Target, a putative HTH-domain transcriptional regulator from Desulfobacter postgatei: MPDDIAELFAAPEGKTLEFKRDLSSMKQIMKTVVAFANTAGGKLIIGKDDDGRVFGVEDPLLAEEKLSNAIADSIMPLIMPDIEIISWEGRPLILIRVVHWPGPFYIKSQGPLEGTYIRLGSTNRKAGPEFIAEIERMHKNKSFDQLPCPAFDIEALDIPFLQTR

Starting minibinder, 79 residues: QSAEREEEARELLRQLLEQLAFYFPDDPQVLRFIERLRAAPLADVARELSRAAEGVFRSRRVRRFLRQANRRFEQTRRQ

Co-folded model of the target and the binder:
């Protein structure tokens, strides 16, 4: 199902949705990406605050590049969120779609014990050792190298992500 | 160590190919690229990713994913 931008912009921040005015808090943005990846996935929108005010992004191509680089530089293991430049009322914004993958994902500079974040309500929280172990157990039981991946197997490709048209 | 870096690069490649297949399950050009990377010597993967990220694919969305992967893959190789 494609995103209804109007519905996204009307919704409050929560477990699967966060707004950021700009990229000035890149470390917090990286923690949100990690937290979404470890929990239930989610969407991060750059160029708007939670109060509904739309600022837009001045140079959206540069912002997209900065985000892509920061994700690759800051987060372990590999995660490639879908980053899209969108338009709202004539202003460009950035939508980052993070899929829940087998983890644990963590902030590289903090290491796996201190840099693993999860989403609780609209906030990011460091995961404790018991939760990290649970993520690791889920990874071993649902590893993609254990999933059937034949060419054209649509069922293997329906593993949890937002449907698109 | 060289063996550890090779193992890291192989795991990174596996992760890349899984995520590409997830995002582009019905794109024959991407699926053929996946098969080419699977068959390629590990030493050639960085070159193939760099070429693909620079514009071999017409889709900007595909190239964006490949640029993310290429940046991360180059860091693991540390050449």
């Amino acid at each position: 199902m494609p995103d209804d931008i109007a519905e996204l912009f009307a919704a409050p921040e929560g477990k699967t949705l966060e707004f950021k005015r700009d990229l000035s808090s890149m470390k917090q943005i990286m923690k949100t990406v990690v937290a979404f990846a470890n929990t239930a996935g989610g969407k991060l929108i750059i160029g708007k605050d939670d109060d509904g005010r739309v600022f837009g992004v001045e140079d959206p191509l540069l912002a997209e590049e900065k985000l892509s680089n920061a994700i690759a530089d800051s987060i372990m293991p590999l995660i490639m969120p879908d980053i899209e430049i969108i338009s709202w009322e004539g202003r460009p914004l950035i939508l980052i779609r993070v899929v829940h993958w087998p983890g644990p994902f963590y902030i590289k500079s903090q290491g796996p014990l201190e840099g693993t974040y999860i989403r609780l309500g609209s906030t990011n929280r460091k995961a404790g050792p018991e939760f990290i172990a649970e993520i690791e157990r889920m990874h071993k039981n649902k590893s993609f190298d254990q999933l059937p991946c034949p060419a054209f197997d649509i069922e293997a490709l329906d593993i949890p992500f937002l449907q698109t048209r | 160590q060289s063996a550890e870096r090779e193992e890291e690069a192989r795991e990174l490649l596996r992760q890349l190919l899984e995520q590409l297949a997830f995002y582009f399950p019905d794109d024959p050009q991407v699926l053929r690229f996946i098969e080419r990377l699977r068959a390629a010597p590990l030493a050639d993967v960085a070159r193939e990713l760099s070429r693909a990220a620079e514009g071999v694919f017409r889709s900007r969305r595909v190239r964006r994913f490949l640029r993310q992967a290429n940046r991360r893959f180059e860091q693991t190789r540390r050449q």

The site centred on the target's I75–P81 loop, flanked by a helix carrying E64, S68, A72 and D73, a strand carrying D82, and a nonpolar patch at V99 and W101. Binder helices 1 and 4 met at the loop, with helix 1 extending to the patch and helix 4 to the acidic residues. All structures were computed, and the effect of each change was inferred from predictions rather than measured.

## Design 1: A21L and Q75D

The A21L/Q75D variant, modelled with the target, was seemingly a weaker binder than the starting design. Binder position 21 made no consistent contact either way. Q75 had hydrogen-bonded to target D73, a link lost with the shorter, like-charged aspartate, and the binder shifted.

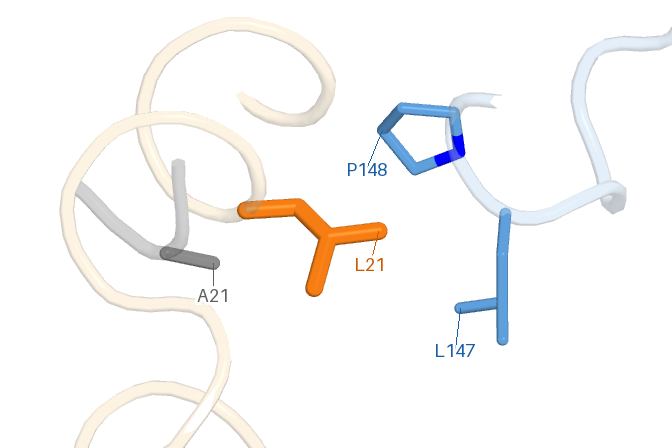
A21L near target L147 and P148, with the old side chain gray, the new one orange and target residues blue. In every panel, a dashed line is a polar contact in that particular model; some don't hold up in repeat predictions, and the text doesn't count them.

## Design 2: R14Q, F65D and R72D

This variant looked like a worse binder in the predictions than the current lead, still the starting design. Binder F65 had covered target M80, P81 and D82, where an aspartate would probably be repelled. The binder docked differently, with D65 against target L78 and D72 pairing with target K108. Position 14 stayed uninvolved.

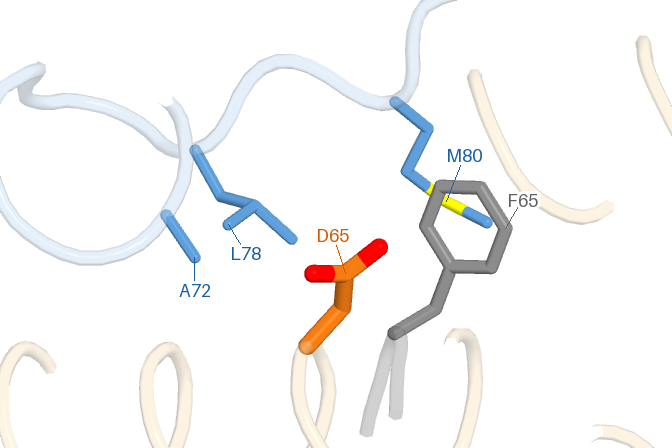
F65D with target A72, L78 and M80, the old binder overlaid on the new pose.

## Design 3: E18K and F65R

The E18K/F65R variant was predicted to bind better and became the current lead. Binder R65 kept phenylalanine's contact with target M80, adding a hydrogen bond to its backbone and a salt bridge to D82. Arginine's long stem and charged tip plausibly suited this mixed surface. Position 18 also moved from target F144 to W101, so neither change could be credited alone.

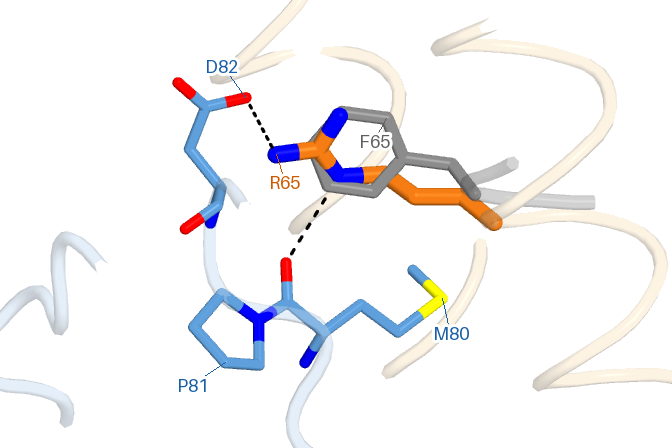
F65R with target M80, P81 and D82.

## Design 4: Y23W and R72Q

Under Y23W and R72Q, predicted binding was much worse. Binder Y23 had only grazed the target, whereas tryptophan lay against P81, D82, R97 and V99. Binder R65 lost its hydrogen bond to the target's M80 backbone, which W23 now bonded, suggesting competition. Q72 lacked arginine's bond to the backbone of target I75.

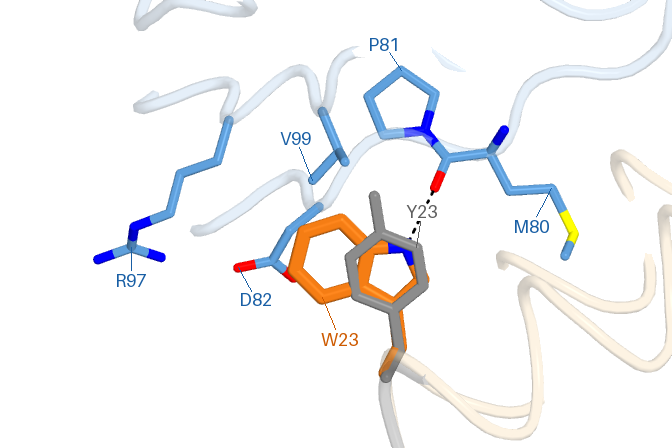
Y23W with target M80, P81, D82, R97 and V99, the old binder overlaid on the new pose.

## Design 5: K18P, F22Y and R65W

Modelling suggested that these changes cost the binder much of its affinity. Binder P18 and Y22 kept their predecessors' contacts, but W65 could not form the salt bridge to target D82, and the binder moved. Proline, lacking a backbone NH, may also have distorted helix 1.

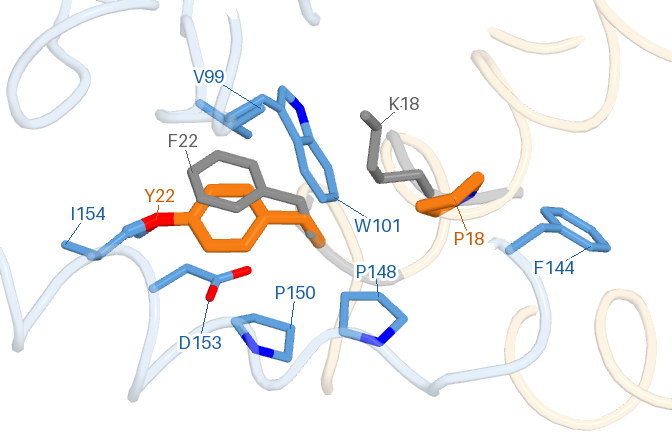
F22Y and K18P near target V99, W101 and F144, the old binder overlaid on the new pose.

## Design 6: L12Y and R65F

The modelled L12Y/R65F variant was seemingly a far weaker binder. It could not be placed reliably, so its contacts were unknown. Binder L12 had rested against target L78, where tyrosine may have been too bulky, and phenylalanine could not supply R65's polar bonds.

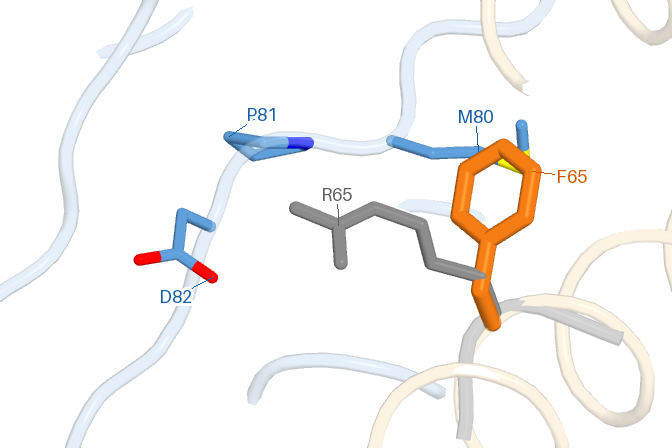
R65F with target M80, P81 and D82, the variant overlaid on the earlier pose.

## Design 7: Y23A and N70A

This variant looked far worse than the current lead in the predictions. Binder Y23's light contacts disappeared, and position 70 had no lasting contact either way. The binder slid, separating its Q19 from target M80. The tyrosine may have helped seat helix 1, although its contacts hardly explained so large a loss.

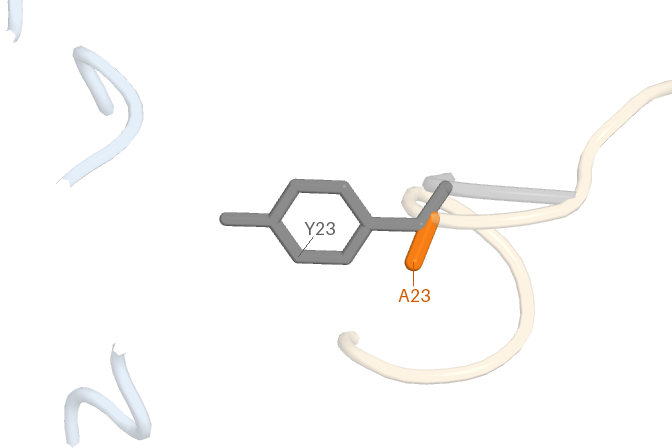
Y23A, with no target residue close enough to draw, the old binder overlaid on the new pose.

## Design 8: R65F and Q68I

The R65F/Q68I variant was predicted to bind worse. Binder F65 still touched target M80 but lost the backbone hydrogen bond and the D82 salt bridge. I68 sat against target S68 and A72, giving up glutamine's bond to the I79 backbone. Both changes thus removed polar links to the central loop.

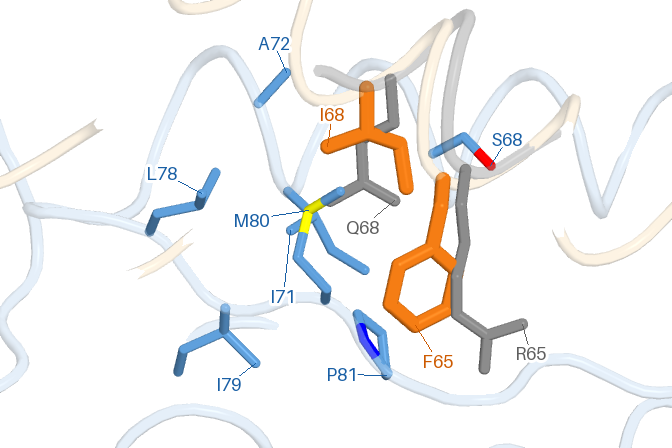
Q68I and R65F with target S68, A72, I79 and M80.

## Design 9: R14K, R61T and R64L

With these changes, computed binding was much worse. Binder R61 and R64 had formed salt bridges with target D82 and E64, respectively. T61 scarcely reached D82, and L64 lay against E64 without balancing its charge, which probably left this acidic edge poorly matched. Position 14 remained outside the interface.

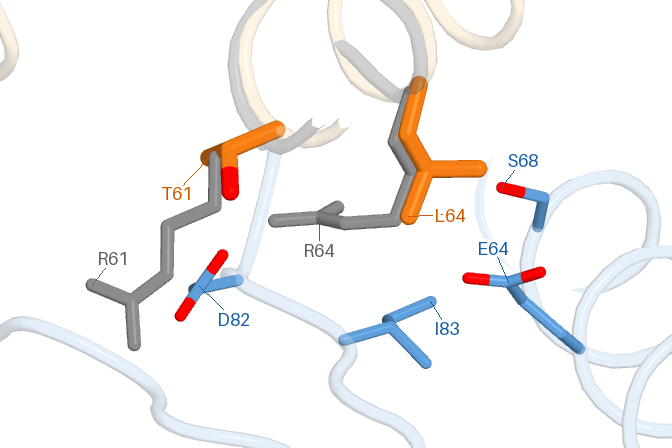
R64L and R61T with target E64, S68, D82 and I83, the old binder overlaid on the new pose.

## Design 10: A40M, Q68V and R72L

Modelling suggested a large loss of affinity upon A40M, Q68V and R72L. Binder V68 touched target S68 and A72, and L72 touched M76 and L78, but neither could keep the earlier hydrogen bonds to the I79 and I75 backbones. Nonpolar contact apparently did not compensate. Position 40, in a binder loop, stayed clear of the target.

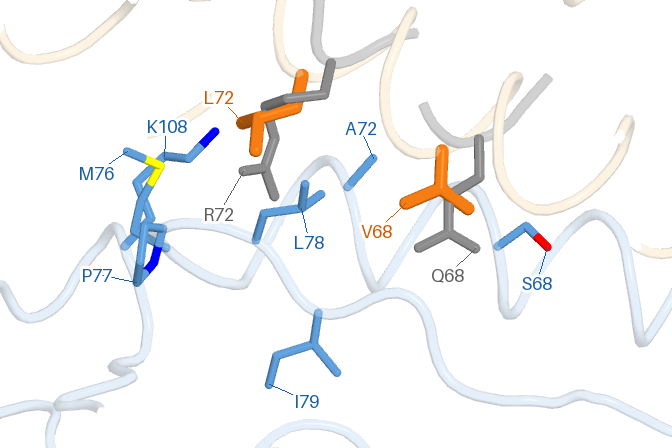
Q68V and R72L with target S68, A72, M76 and L78.

## Design 11: R61K, F73L and Q75E

The modelled variant was seemingly a weaker binder. Binder K61 preserved the salt bridge to target D82, and position 73 made no regular contact. E75 paired with target K108 but replaced a hydrogen bond to D73 with a likely repulsion, and the binder repositioned.

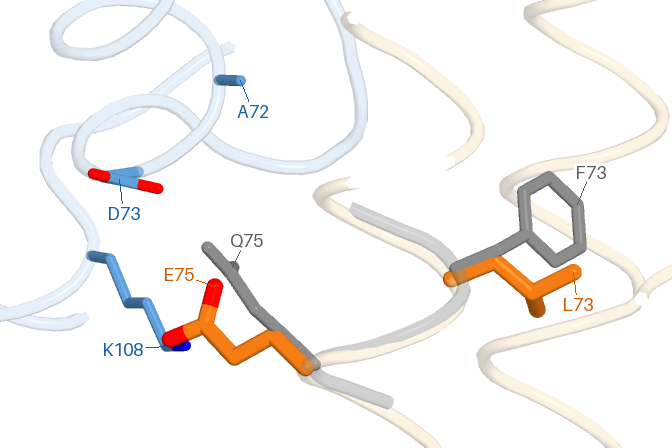
Q75E and F73L near target A72, D73 and K108, the old binder overlaid on the new pose.

## Design 12: Q19M, R64N and R71M

This variant looked like a far worse binder in the predictions, and no dependable complex emerged. Binder Q19 had hydrogen-bonded to the backbone of target L78 and M80, while R64 and R71 had paired with target E64 and D73. Methionine could not reproduce those bonds, and asparagine carried no charge, so several probable anchors vanished together.

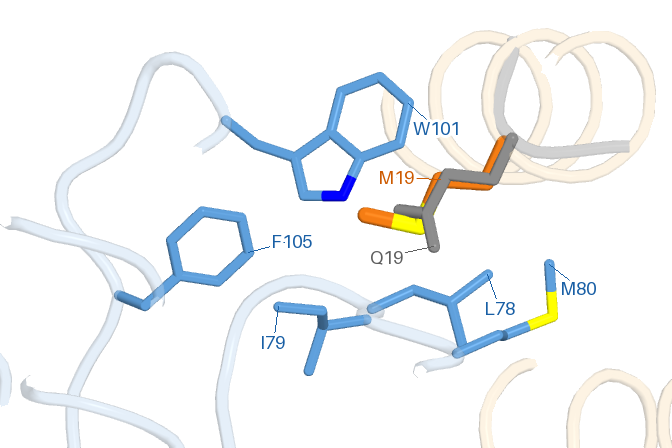
Q19M with target L78, M80 and W101, the variant overlaid on the earlier pose.

## Design 13: F22Y, R61K and Q68I

The variant was predicted to bind better and became the current lead, carrying E18K and F65R forward. Binder Y22 stayed on target V99 and W101. K61 kept the D82 salt bridge without arginine's closeness to the like-charged target R97, and I68 lay against target S68 and A72. Helix 1 gained contacts, E8 with target M76 and E11 with P77 and H139. Each change had appeared in a losing design, so their value probably depended on the accompanying changes.

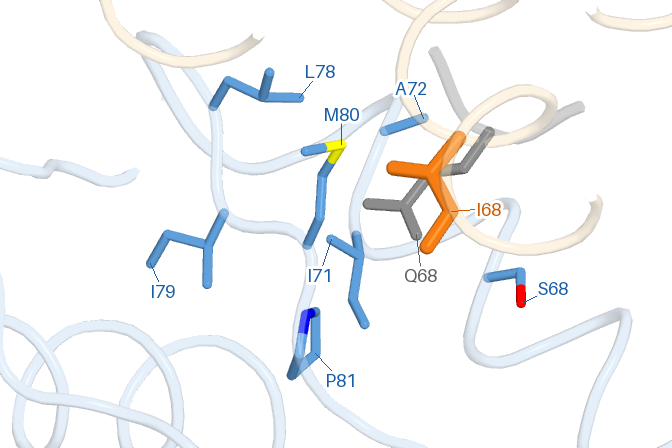
Q68I with target S68, A72, I79 and M80.

## Design 14: L12F, R65Q and Q75N

Under these changes, predicted binding was worse. Binder F12 kept target L78 but lost P77. Q65 bonded to the target's P81 backbone but offered D82 no charge, and the shorter N75 lost the hydrogen bonds to target D73 and K108. The binder also moved, breaking K61's salt bridge.

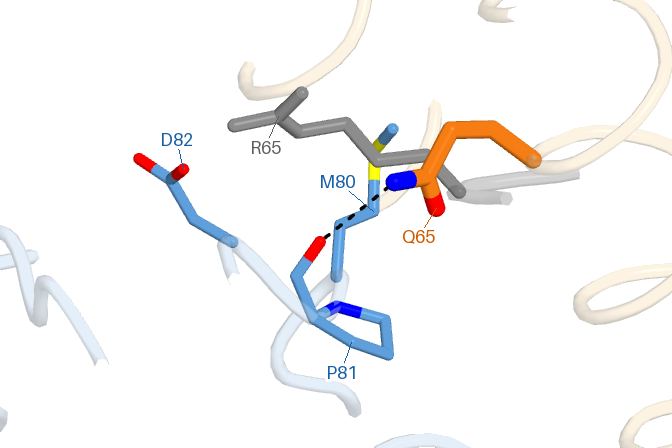
R65Q with target M80, P81 and D82.

## Design 15: Y23Q, I68H and Q75E

Modelling suggested that the binder lost considerable affinity. Binder Q23 traded contact with target V99 for a bond to the M80 backbone, and H68 lost target A72. E75 again brought negative charge beside target D73, a plausible penalty. The contacts of binder E8 and E11 also disappeared.

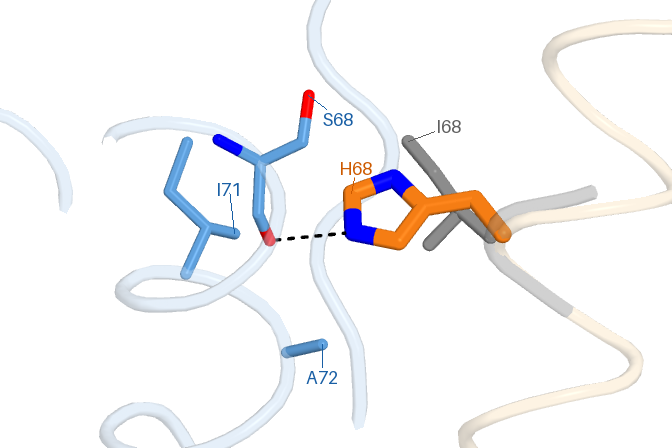
I68H with target S68, I71 and A72, the old binder overlaid on the new pose.

## Design 16: K18P and R65W

The modelled K18P/R65W variant was seemingly a much weaker binder. Binder P18 touched target I154 and L157 as well as W101, while W65 covered M80 and P81 without a salt bridge to D82. The binder shifted and lost its E8 and E11 contacts, echoing the movement in design 5.

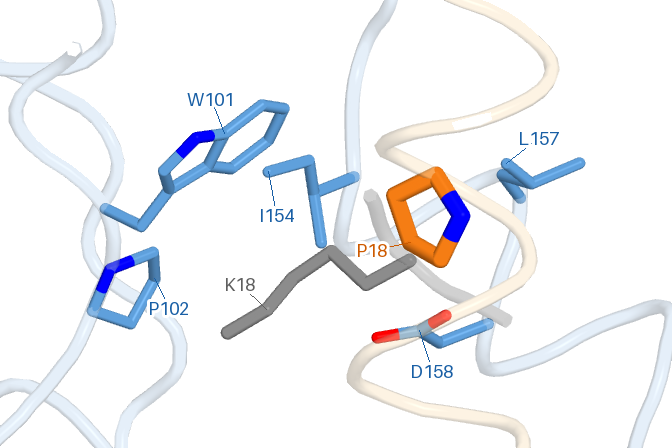
K18P with target W101, P102, I154 and L157.

## Design 17: K18P and P25G

This variant looked far worse than the current lead in the predictions. Binder P18 left target W101 for F152, and the E8 and E11 contacts were lost. Since R65 was retained, the result supported a cost of proline in helix 1, although G25, off the interface, may have loosened the following loop.

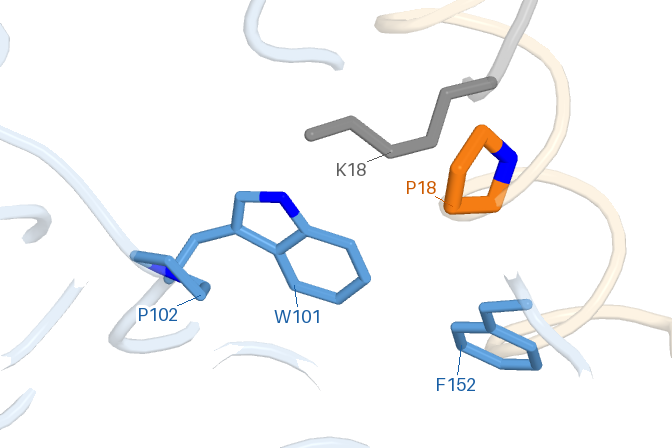
K18P with target W101, P102 and F152.

## The best design

Design 13 was the best overall, with a confidently modelled interface and better predicted binding than the start. It carried E18K, F22Y, R61K, F65R and Q68I.

Final sequence: QSAEREEEARELLRQLLKQLAYYFPDDPQVLRFIERLRAAPLADVARELSRAAEGVFRSRKVRRRLRIANRRFEQTRRQ

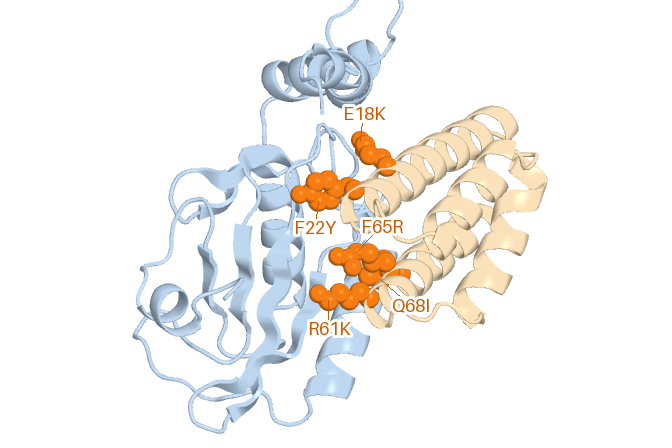
The final complex, target pale blue and binder pale orange, with changed side chains as orange spheres.

## What the target wanted

Because changes came in groups, individual preferences remained inferences. The predictions favoured a binder that both covered the target's central loop and hydrogen-bonded to its backbone. Binder L12, L16 and L20 covered target L78 and M80, while Q19 and R65 supplied backbone bonds. Aromatic residues at binder 22 and 23 met the V99/W101 patch, with K18 alongside, and isoleucine at 68 suited target S68 and A72.

Along helix 4, the predictions favoured long, positive side chains: K61, R64 and R65 facing target D82 and E64, and R71 facing D73. Binder R72 lay along the loop, and neutral Q75 bridged target D73 and K108.

They disfavoured designs with acidic residues at binder 65 or 75, proline at 18, aromatics at 12, or replacements for Y23, R64, R72 or the newly introduced R65. Extra nonpolar contact generally did not make up for lost salt bridges.